# Reading a Nanobody Interface on a Campylobacter Metal-Transporting ATPase

The target is the cadmium, zinc and cobalt-transporting ATPase from Campylobacter, possibly one domain of it: MCKKFTLKNLECANCASKMEEQISKINGVQSVSINFITTKMKLNYDENMEDEILNRCQSIISKIEPNTIMEIL

The starting binder is a nanobody, numbered straight along the chain: QVQLQESGGGLVQPGGSLRLSCAASGSIYSNDVVGWYRQAPGKQREPVAISPTPDDIRYAEPVKGRFTISRDNAQNKVYLQMNSLKPEDTAVYYCWLWIARSARASWGQGTQVTVSS

Predicted structure:
């Protein structure tokens, strides 16, 4: 499954890099790309684990930059 | 879409306590991310407490030790216990829920908390 998201209120480039690194380690995530300039995230993942993966993504994002909210495009 | 409604705000003296409640129109699951944000006049909305799971909670530094987030999934409610309130805590407080099923946040309408002598 491939989905694209906006990371609302993403304001820290180093935070975006940390998010990308940690999200890439989630079980079932095949690839992740966060573009700091456009604030877009592209995620390829196992659709059978979607709810767990997406919850974990937002959890990681919230720990790194609490004002940043992931929303589906 | 889950709708959220806050209650429990009001005027309180410094050192006082308030308990905010947030009622959700649908089920809150253990793996939903819940939180409380606040916005003071002239400032950006900021996180106060974020709970990605019931056992994983983060507080903003100014409120650590004074505020406690909790949830009651059986009643579809989220709470914020605010103790030792300070004038700096004056803000509109918003309940927030991030739902994996829709990949979207839901925000409450906000409840005013005013800490003033």
């Amino acid at each position: 499954m491939c989905k694209k998201f906006t990371l609302k209120n993403l304001e820290c480039a180093n935070c975006a890099s940390k998010m990308e690194e940690q999200i890439s380690k989630i079980n079932g995530v095949q690839s992740v790309s966060i573009n700091f300039i456009t604030t877009k995230m592209k995620l390829n993942y196992d659709e059978n684990m979607e709810d767990e993966i997406l919850n974990r993504c937002q959890s990681i994002i919230s720990k790194i930059e609490p004002n940043t909210i992931m929303e589906i495009l | 879409q889950v709708q959220l409604q806050e209650s429990g705000g009001g005027l309180v003296q410094p050192g006082g306590s308030l308990r905010l409640s947030c009622a959700a129109s649908g089920s809150i699951y253990s793996n939903d991310v819940v939180g409380w944000y606040r916005q003071a006049p002239g400032k950006q909305r900021e996180p106060v407490a974020i709970s990605p799971t019931p056992d994983d909670i983060r507080y903003a530094e100014p409120v650590k030790g004074r505020f406690t987030i909790s949830r009651d999934n059986a009643q579809n409610k989220v709470y914020l216990q605010m103790n030792s309130l300070k004038p700096e805590d004056t803000a509109v407080y918003y309940c927030w829920l991030w739902i994996a099923r829709s990949a979207r946040a839901s925000w409450g309408q906000g409840t005013q908390v005013t800490v003033s002598s």

Every structure and binding effect discussed here is computed, not measured, and would need an experiment to confirm it.

## CDR3 and CDR2

Start in CDR3, the binder's third variable loop, at Trp98. Is W98I expected to be affinity-enhancing or affinity-reducing? Expected to be reducing, by a plain margin against the reference, which here is the starting binder. Neither the reference nor the mutant has a pose reliable enough to read contacts from, so the structure can't tell us why. The swap trades a very large aromatic side chain for a smaller aliphatic one, and my inference is that the lost size matters. The reference keeps Trp98.

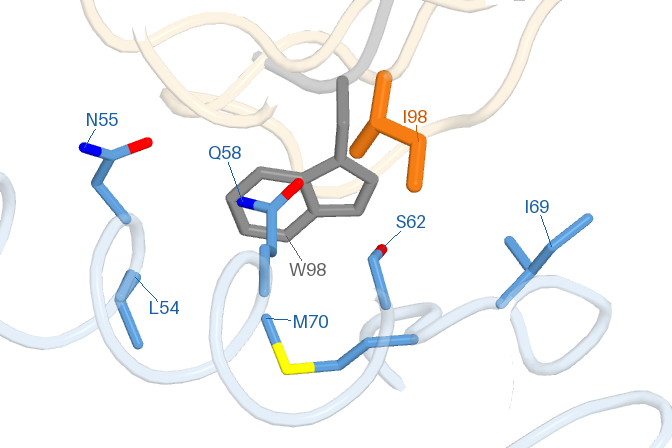
W98I in close-up, with the old side chain in gray, the new one in orange and target residues in blue, among them Leu54, Gln58 and Met70. Only one of the repeated predictions is pictured each time, with dashes for its possible hydrogen bonds; a bond that most other predictions lack is treated as absent in the text.

Now CDR2, with two swaps at once. Do P52Y and D56Y together give this binder better affinity for the target than the reference has? No, the predicted affinity is plainly poorer. Again there is no dependable pose before or after. Position 52 gains a large aromatic ring, while position 56 gains a ring and gives up a negative charge. Either change could be the costly one, and this mutant can't separate them. The reference stands.

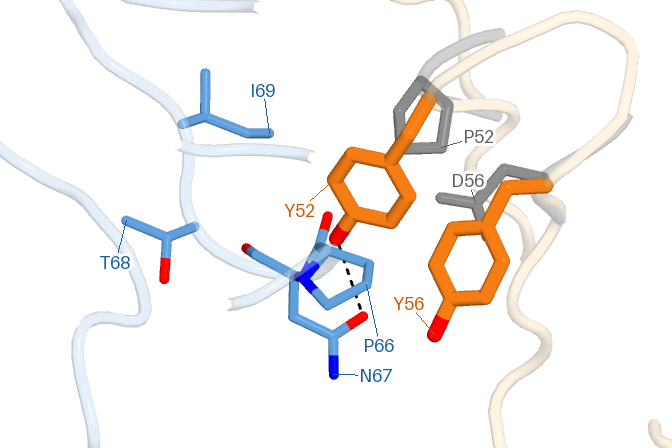
P52Y and D56Y in close-up, with the old binder laid onto the new pose, near the target's Pro66, Asn67, Thr68 and Ile69.

Back to CDR3, two residues along from Trp98. If A100R were the only difference from the reference, would binding remain the same? No, it would be expected to decrease, and plainly. The swap replaces one of the smallest side chains with a long, positively charged one. With no trustworthy contacts for either version, the most I can infer is that the added bulk is hard to fit. Ala100 stays in the reference.

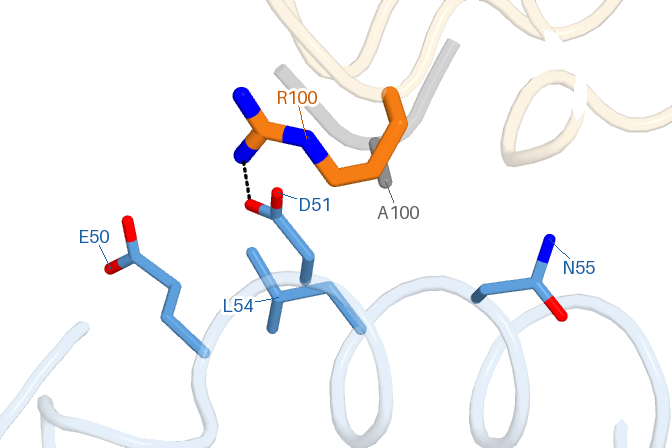
A100R in close-up, with the target's Glu50, Asp51, Leu54 and Asn55.

Before I put I50L and A103W on the order sheet as a pair, tell me: do they hurt binding to the target? Yes, predicted binding plainly suffers. In CDR2, I50L exchanges two aliphatic side chains of equal size. In CDR3, A103W puts a very large aromatic where there was a single methyl group. The second is the more drastic change, so it is the likelier culprit, but the swaps came together and the pose is too uncertain to settle it. Neither is carried forward.

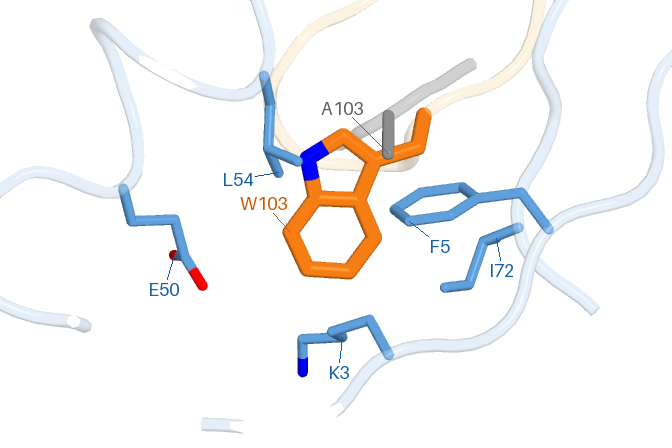
The A103W swap in close-up, with the target's Lys3, Phe5, Glu50, Leu54 and Ile72.

Take CDR2's Asp56 by itself. Is D56L expected to be affinity-enhancing or affinity-reducing? Expected to be reducing, again by a plain margin. Leucine is similar in size to aspartate but carries no charge, so the loss of the negative charge is a reasonable suspect. That remains an inference, because no contact can be read with confidence on either side of the swap. The reference keeps Asp56.

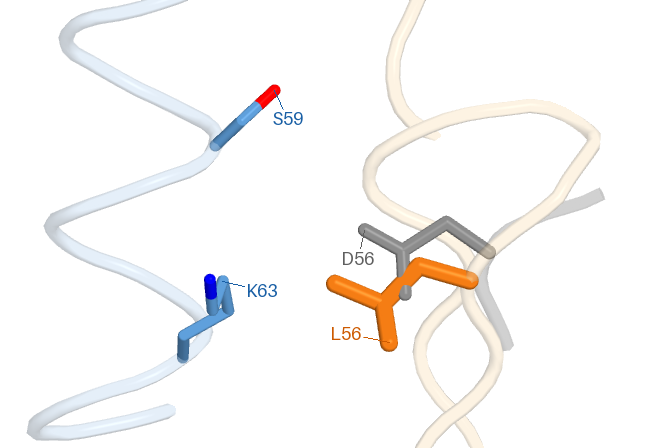
D56L in close-up, with the target's Ser59 and Lys63.

Same position, different question. Does D56E give this binder better affinity for the target than the reference has? No, about equal affinity is predicted. Glutamate is slightly longer than aspartate and has the same negative charge. Set beside the leucine mutant, this suggests that charge matters more here than exact length, although there is still no firm pose to show what the charge meets. With nothing gained, the reference stays as it is.

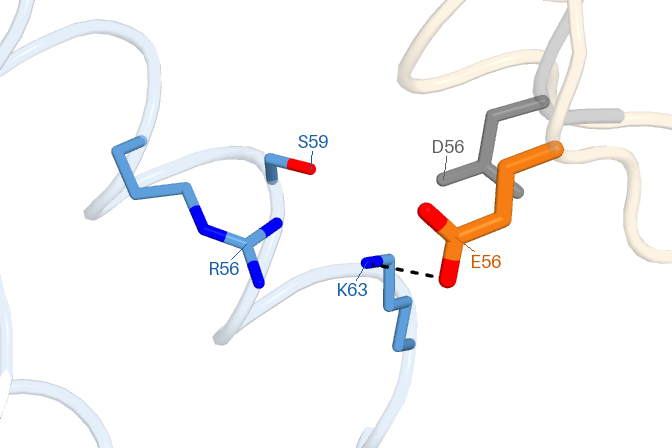
D56E in close-up, with the target's Arg56, Ser59 and Lys63.

Return to position 103 in CDR3. If A103H were the only difference from the reference, would binding remain the same? No, it would be expected to decrease, plainly so. Histidine is much larger than alanine and brings a polar ring. This time the swap is alone, so the effect belongs to position 103. The contacts are unresolved, but limited room for a bigger side chain would fit the result. Ala103 is kept.

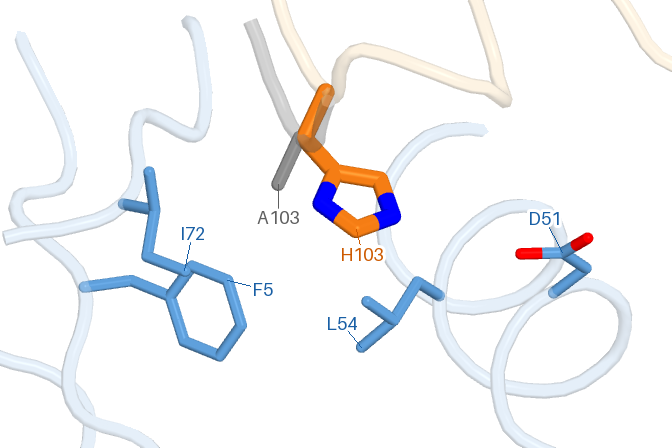
A103H in close-up, with the target's Phe5, Asp51, Leu54 and Ile72.

Two residues further on sits Ala105, near the end of CDR3. Before I put A105S on the order sheet, tell me: does it hurt binding to the target? No, it is predicted to help, and by a large margin. The reference has no readable pose, but in the mutant Ser105 appears beside the target's Ile69 and Glu71, making only slight contact. The swap adds a small hydroxyl, which may suit a spot next to a charged glutamate. Contacts this light don't fully account for so large a gain. The reference now carries Ser105.

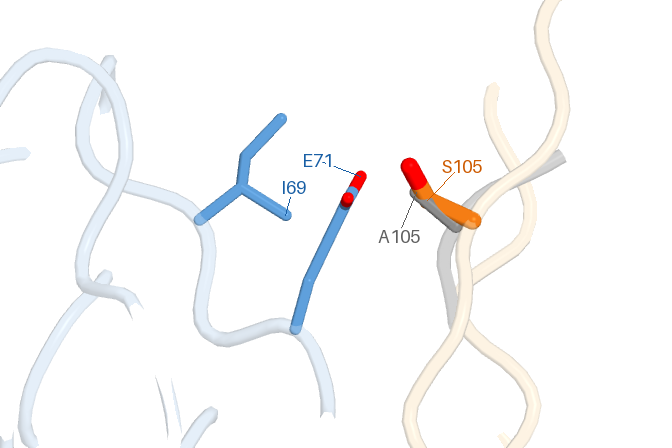
A105S in close-up, with the target's Ile69 and Glu71.

## The Target's Helix, Met70 and Asp51

With contacts to read, look at Trp98 once more. Is W98Y expected to be affinity-enhancing or affinity-reducing? Expected to be reducing, and strongly. In the reference, Trp98 lies against the target's Leu54, Gln58 and Met70, and its side chain hydrogen-bonds to the backbone of Met70. Tyr98 keeps that hydrogen bond and still covers Gln58 and Met70, but it exchanges Leu54 for Ile69. Tyrosine is aromatic too, so the ring alone isn't enough. I infer that the greater size of tryptophan is what counts. Trp98 stays.

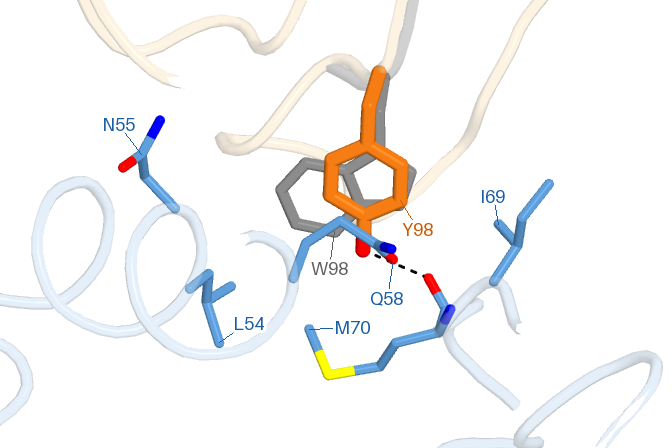
W98Y in close-up, with the target's Leu54, Asn55, Gln58, Ile69 and Met70.

Over in CDR2, does P52M give this binder better affinity for the target than the reference has? Yes, plainly better affinity is predicted. Pro52 touches Ser59 on the target's helix, and its backbone hydrogen-bonds to Asn55. Met52 keeps both and also reaches Gln58, while the binder's Val33 loses its own hold on Gln58. Methionine's longer, flexible side chain probably covers more of the helix. Met52 joins the reference.

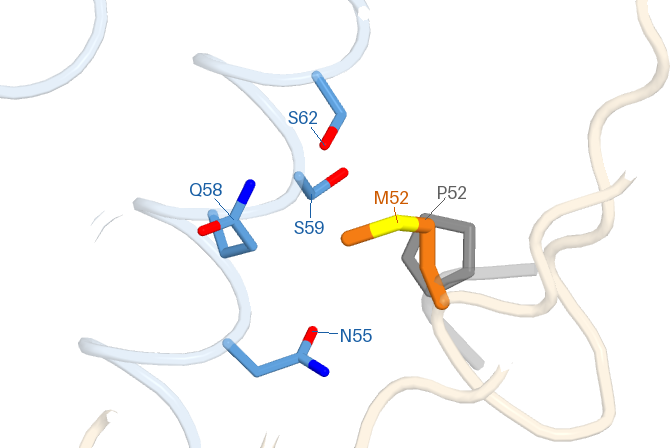
P52M in close-up, with the target's Asn55, Gln58, Ser59 and Ser62.

That brings us to Val33, in CDR1. If V33I were the only difference from the reference, would binding remain the same? No, it would be expected to increase, by a plain margin. Val33 only grazes the target's Asn55 and Gln58, whereas Ile33 sits firmly against Gln58. One extra carbon may be enough to close that gap. Elsewhere, the backbone of the binder's Arg45 gains a hydrogen bond to Asn67, while its Arg58 ends up near the target's Lys63, two positive charges that should repel. The reference takes Ile33.

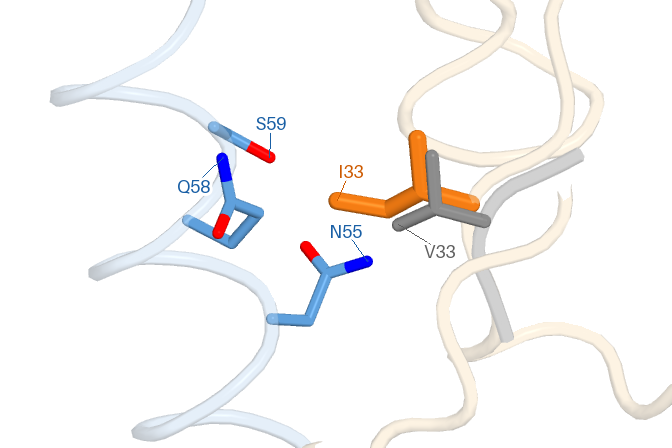
V33I in close-up, with the target's Asn55, Gln58 and Ser59.

Here is an old swap in a new setting. Before I put A100R on the order sheet, tell me: does it hurt binding to the target? Yes, predicted binding suffers badly. Ala100 lightly touches the target's Asp51 and Leu54. Arg100 lies against Asp51, an oppositely charged partner that looks promising on paper. Yet Asn31 loses Asp51, and the backbone hydrogen bonds from Arg45 to Asn67 and from Met52 to Asn55 disappear. A new contact between the binder's Pro47 and Asn67 doesn't make up for that. Bulk at position 100 probably disturbs the fit around it. Ala100 remains.

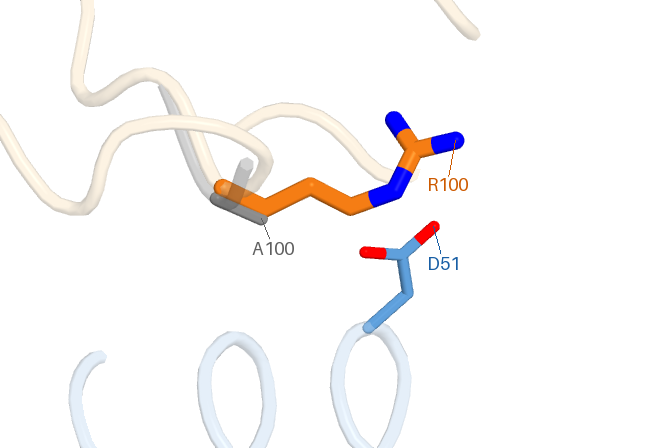
A100R in close-up, now with the target's Asp51.

## The Target's Final Strand and CDR3

Is S105T expected to be affinity-enhancing or affinity-reducing? Expected to be reducing, plainly. Ser105 hydrogen-bonds with the target's Glu71. Thr105 has a hydroxyl as well, but in the model it rests against Ile69 and the bond to Glu71 is gone. The binder's Trp96 also loses its contact with Gln58. The extra methyl group, small as it is, may be too much here. Ser105 is retained.

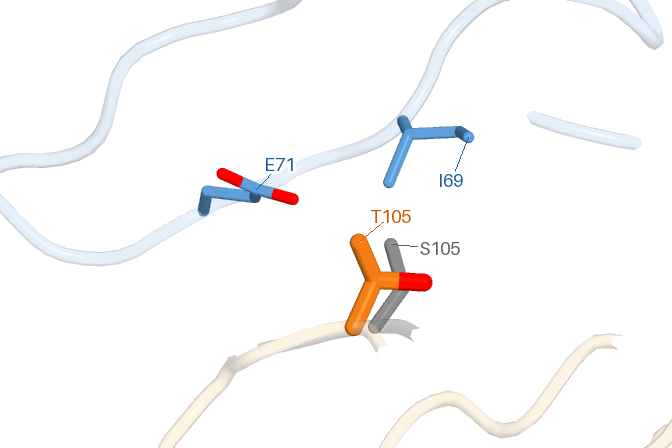
S105T in close-up, with the target's Ile69 and Glu71.

Next, a pair of neighbors in CDR3. Do S102Q and A103N together give this binder better affinity for the target than the reference has? No, much poorer affinity is predicted. Ser102 brushes Ile72, and Gln102 has no steady contact. Ala103 touches Phe5 and pairs backbone to backbone with Ile72. Asn103 gives up both, finding a hydrogen bond to Asp51 and contact with Leu54 instead. Losing the strand pairing is a likely cost, but the two swaps can't be judged separately. Neither goes forward.

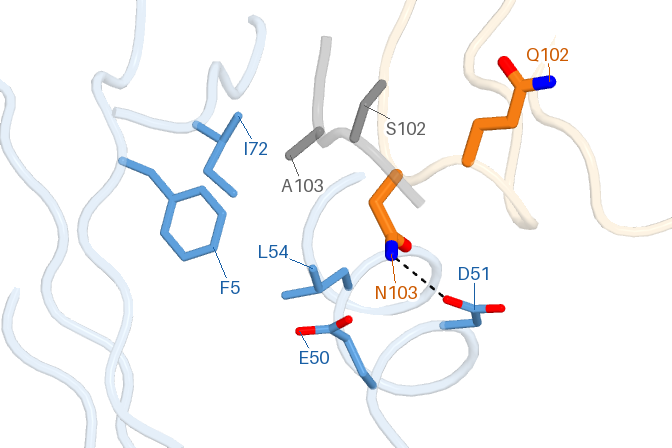
S102Q and A103N in close-up, with the target's Phe5, Glu50, Asp51, Leu54 and Ile72.

If T53L, in CDR2, and A103W were the only differences from the reference, would binding remain the same? No, it would be expected to decrease sharply. Leu53 grazes Asn55 just as Thr53 does. Trp103 keeps the backbone pairing with Ile72 and spreads over Lys3, Glu50, Leu54 and Ile72, but the binder loses Asn31's contact with Asp51 and the backbone hydrogen bonds of Arg45 and Met52. More contact at one residue need not mean better binding. A side chain this large may push its neighbors out of place, though the pairing leaves blame unassigned. The reference is unchanged.

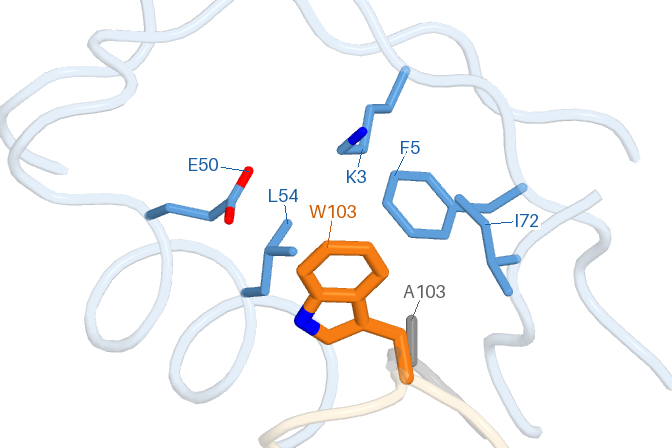
The A103W swap in close-up, with the target's Lys3, Phe5, Glu50, Leu54 and Ile72.

## CDR1, CDR2 and the End of CDR3

Before I put D32H, in CDR1, on the order sheet, tell me: does it hurt binding to the target? Yes, predicted binding suffers badly. Asp32 merely grazes Asn55, and His32 has no steady contact, so the position itself explains little. The wider interface shifts, though: Asn31 lets go of Asp51, and the backbone hydrogen bonds from Arg45 and Met52 are lost, while Pro47 and Ile50 pick up new contacts. Aspartate's negative charge may help hold the binder's own loop, but the contacts don't prove it. Asp32 stays.

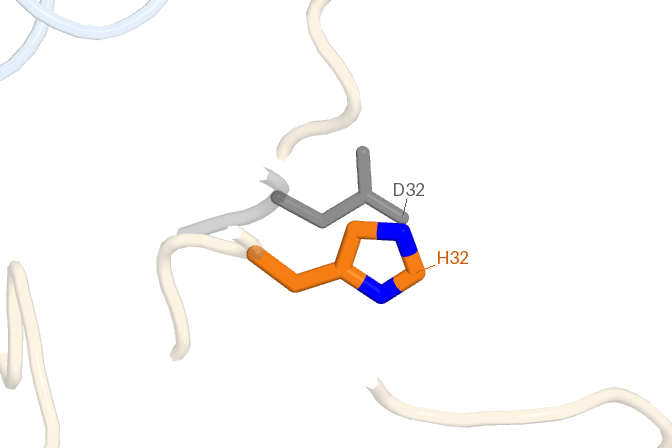
D32H in close-up, where no target residue is close enough to be drawn.

Is S102D, in CDR3, expected to be affinity-enhancing or affinity-reducing? Expected to be neither. Ser102 and Asp102 both graze the target's Ile72 and do little else. The swap adds a negative charge, but with so little contact it probably has little to act on. The reference keeps Ser102.

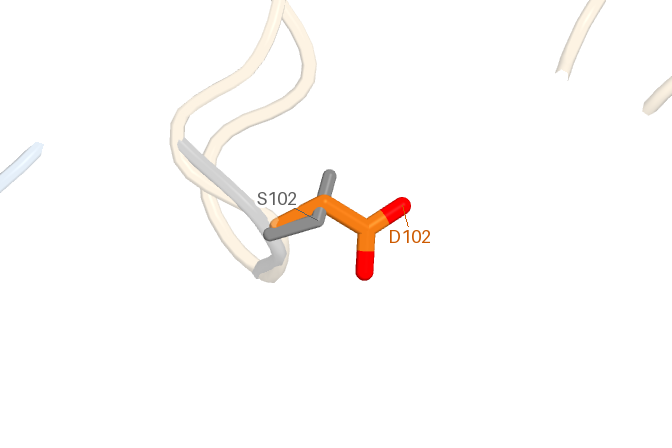
S102D in close-up, where no target residue is close enough to be drawn.

Now two swaps on neighboring loops. Do N31Y, in CDR1, and M52F, in CDR2, give this binder better affinity for the target than the reference has? Yes, plainly better affinity is predicted. Asn31 touches Asp51, and Tyr31 extends that to Glu52 and Asn55. Phe52 keeps Met52's contacts with Ser59 and Lys63 and adds Ser62. Both positions hold on to their backbone hydrogen bonds to Asn55, and Trp98 now reaches Asn55 too. Broad aromatic side chains seem to cover this helix well, though the two swaps share the credit. Both enter the reference.

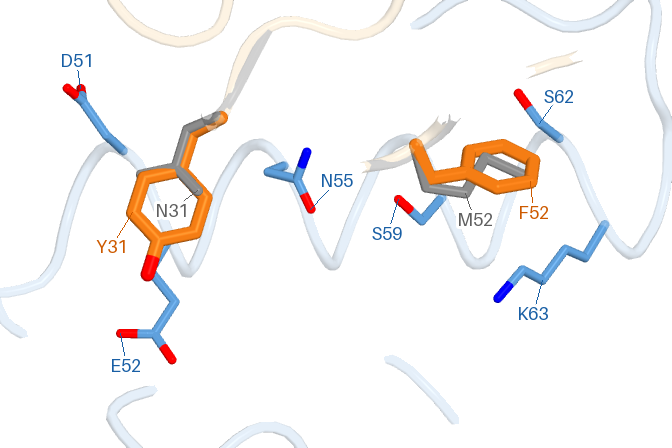
N31Y and M52F in close-up, with the target's Asp51, Glu52, Asn55, Ser59, Ser62 and Lys63.

One more look at position 105. If S105R were the only difference from the reference, would binding remain the same? No, it would be expected to decrease sharply. Arg105 forms a salt bridge with Glu71, as opposite charges should, and touches Ile69. But the backbone hydrogen bond that Ser105 makes to Glu71 is lost, as are Arg45's bond to Asn67, Trp96's contact with Gln58 and Trp107's with Ile69. The long side chain probably costs more in fit than its charge returns. Ser105 stays.

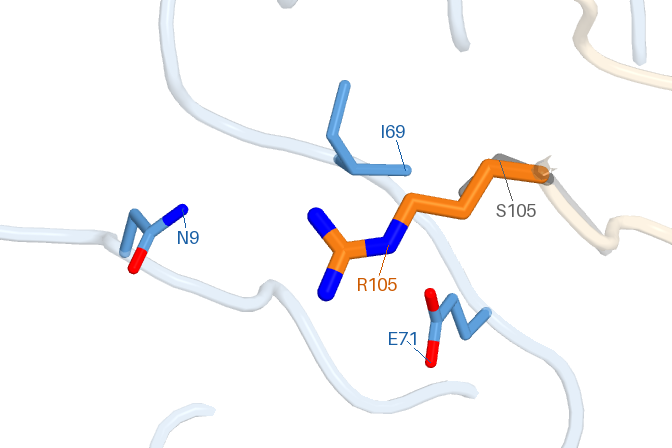
S105R in close-up, with the target's Asn9, Ile69 and Glu71.

The best design overall is therefore the reference with Tyr31, Ile33, Phe52 and Ser105, predicted to bind far better than the starting binder: QVQLQESGGGLVQPGGSLRLSCAASGSIYSYDIVGWYRQAPGKQREPVAISFTPDDIRYAEPVKGRFTISRDNAQNKVYLQMNSLKPEDTAVYYCWLWIARSARSSWGQGTQVTVSS

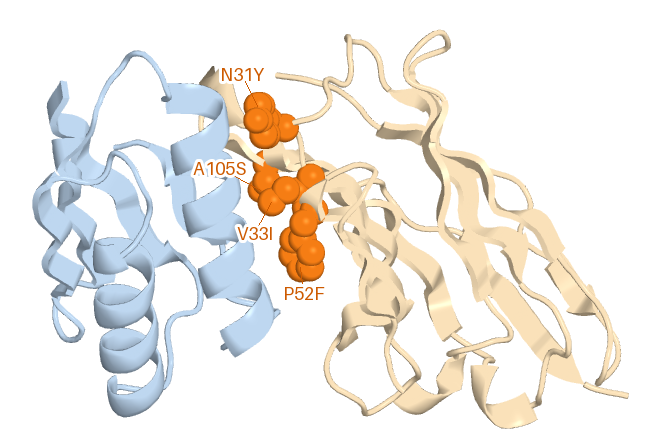
The whole final complex, with the target in pale blue, the binder in pale orange and the side chains that differ from the start as orange spheres.

## What This Target Wants from a Binder

The modelled site has two parts: a helix running from Asp51 to Lys63, and a strand from Ile69 to Ile72 with Phe5 close by.

On the helix, the predictions favor broad side chains. Trp98 is the clearest case, since both isoleucine and tyrosine weaken it. Isoleucine suits position 33. At position 52, methionine improves on proline by itself; phenylalanine does well alongside Tyr31, so their separate shares are unknown. Tyrosine at 52 was tried only together with the loss of Asp56, and shouldn't be ruled out on that evidence. Position 56 wants a negative charge: glutamate matches aspartate, leucine does not, and in the final model Asp56 forms a salt bridge with the target's Lys63.

On the strand, the predictions favor small side chains and an undisturbed backbone. Serine is best of the four residues tried at 105, ahead of alanine, threonine and arginine. Ala103 pairs with Ile72 through its backbone; histidine is worse there, and tryptophan and asparagine fared badly in pairs. Position 100, which faces Asp51, should also stay small, because arginine fails twice.

Keep Asp32 even though it hardly touches the target. Position 102 accepts aspartate but gains nothing from it. Above all, avoid buying one attractive contact with a bulky side chain in a tight place: the arginines at 100 and 105 both meet an acidic partner, and both are predicted to cost the binder more than they bring.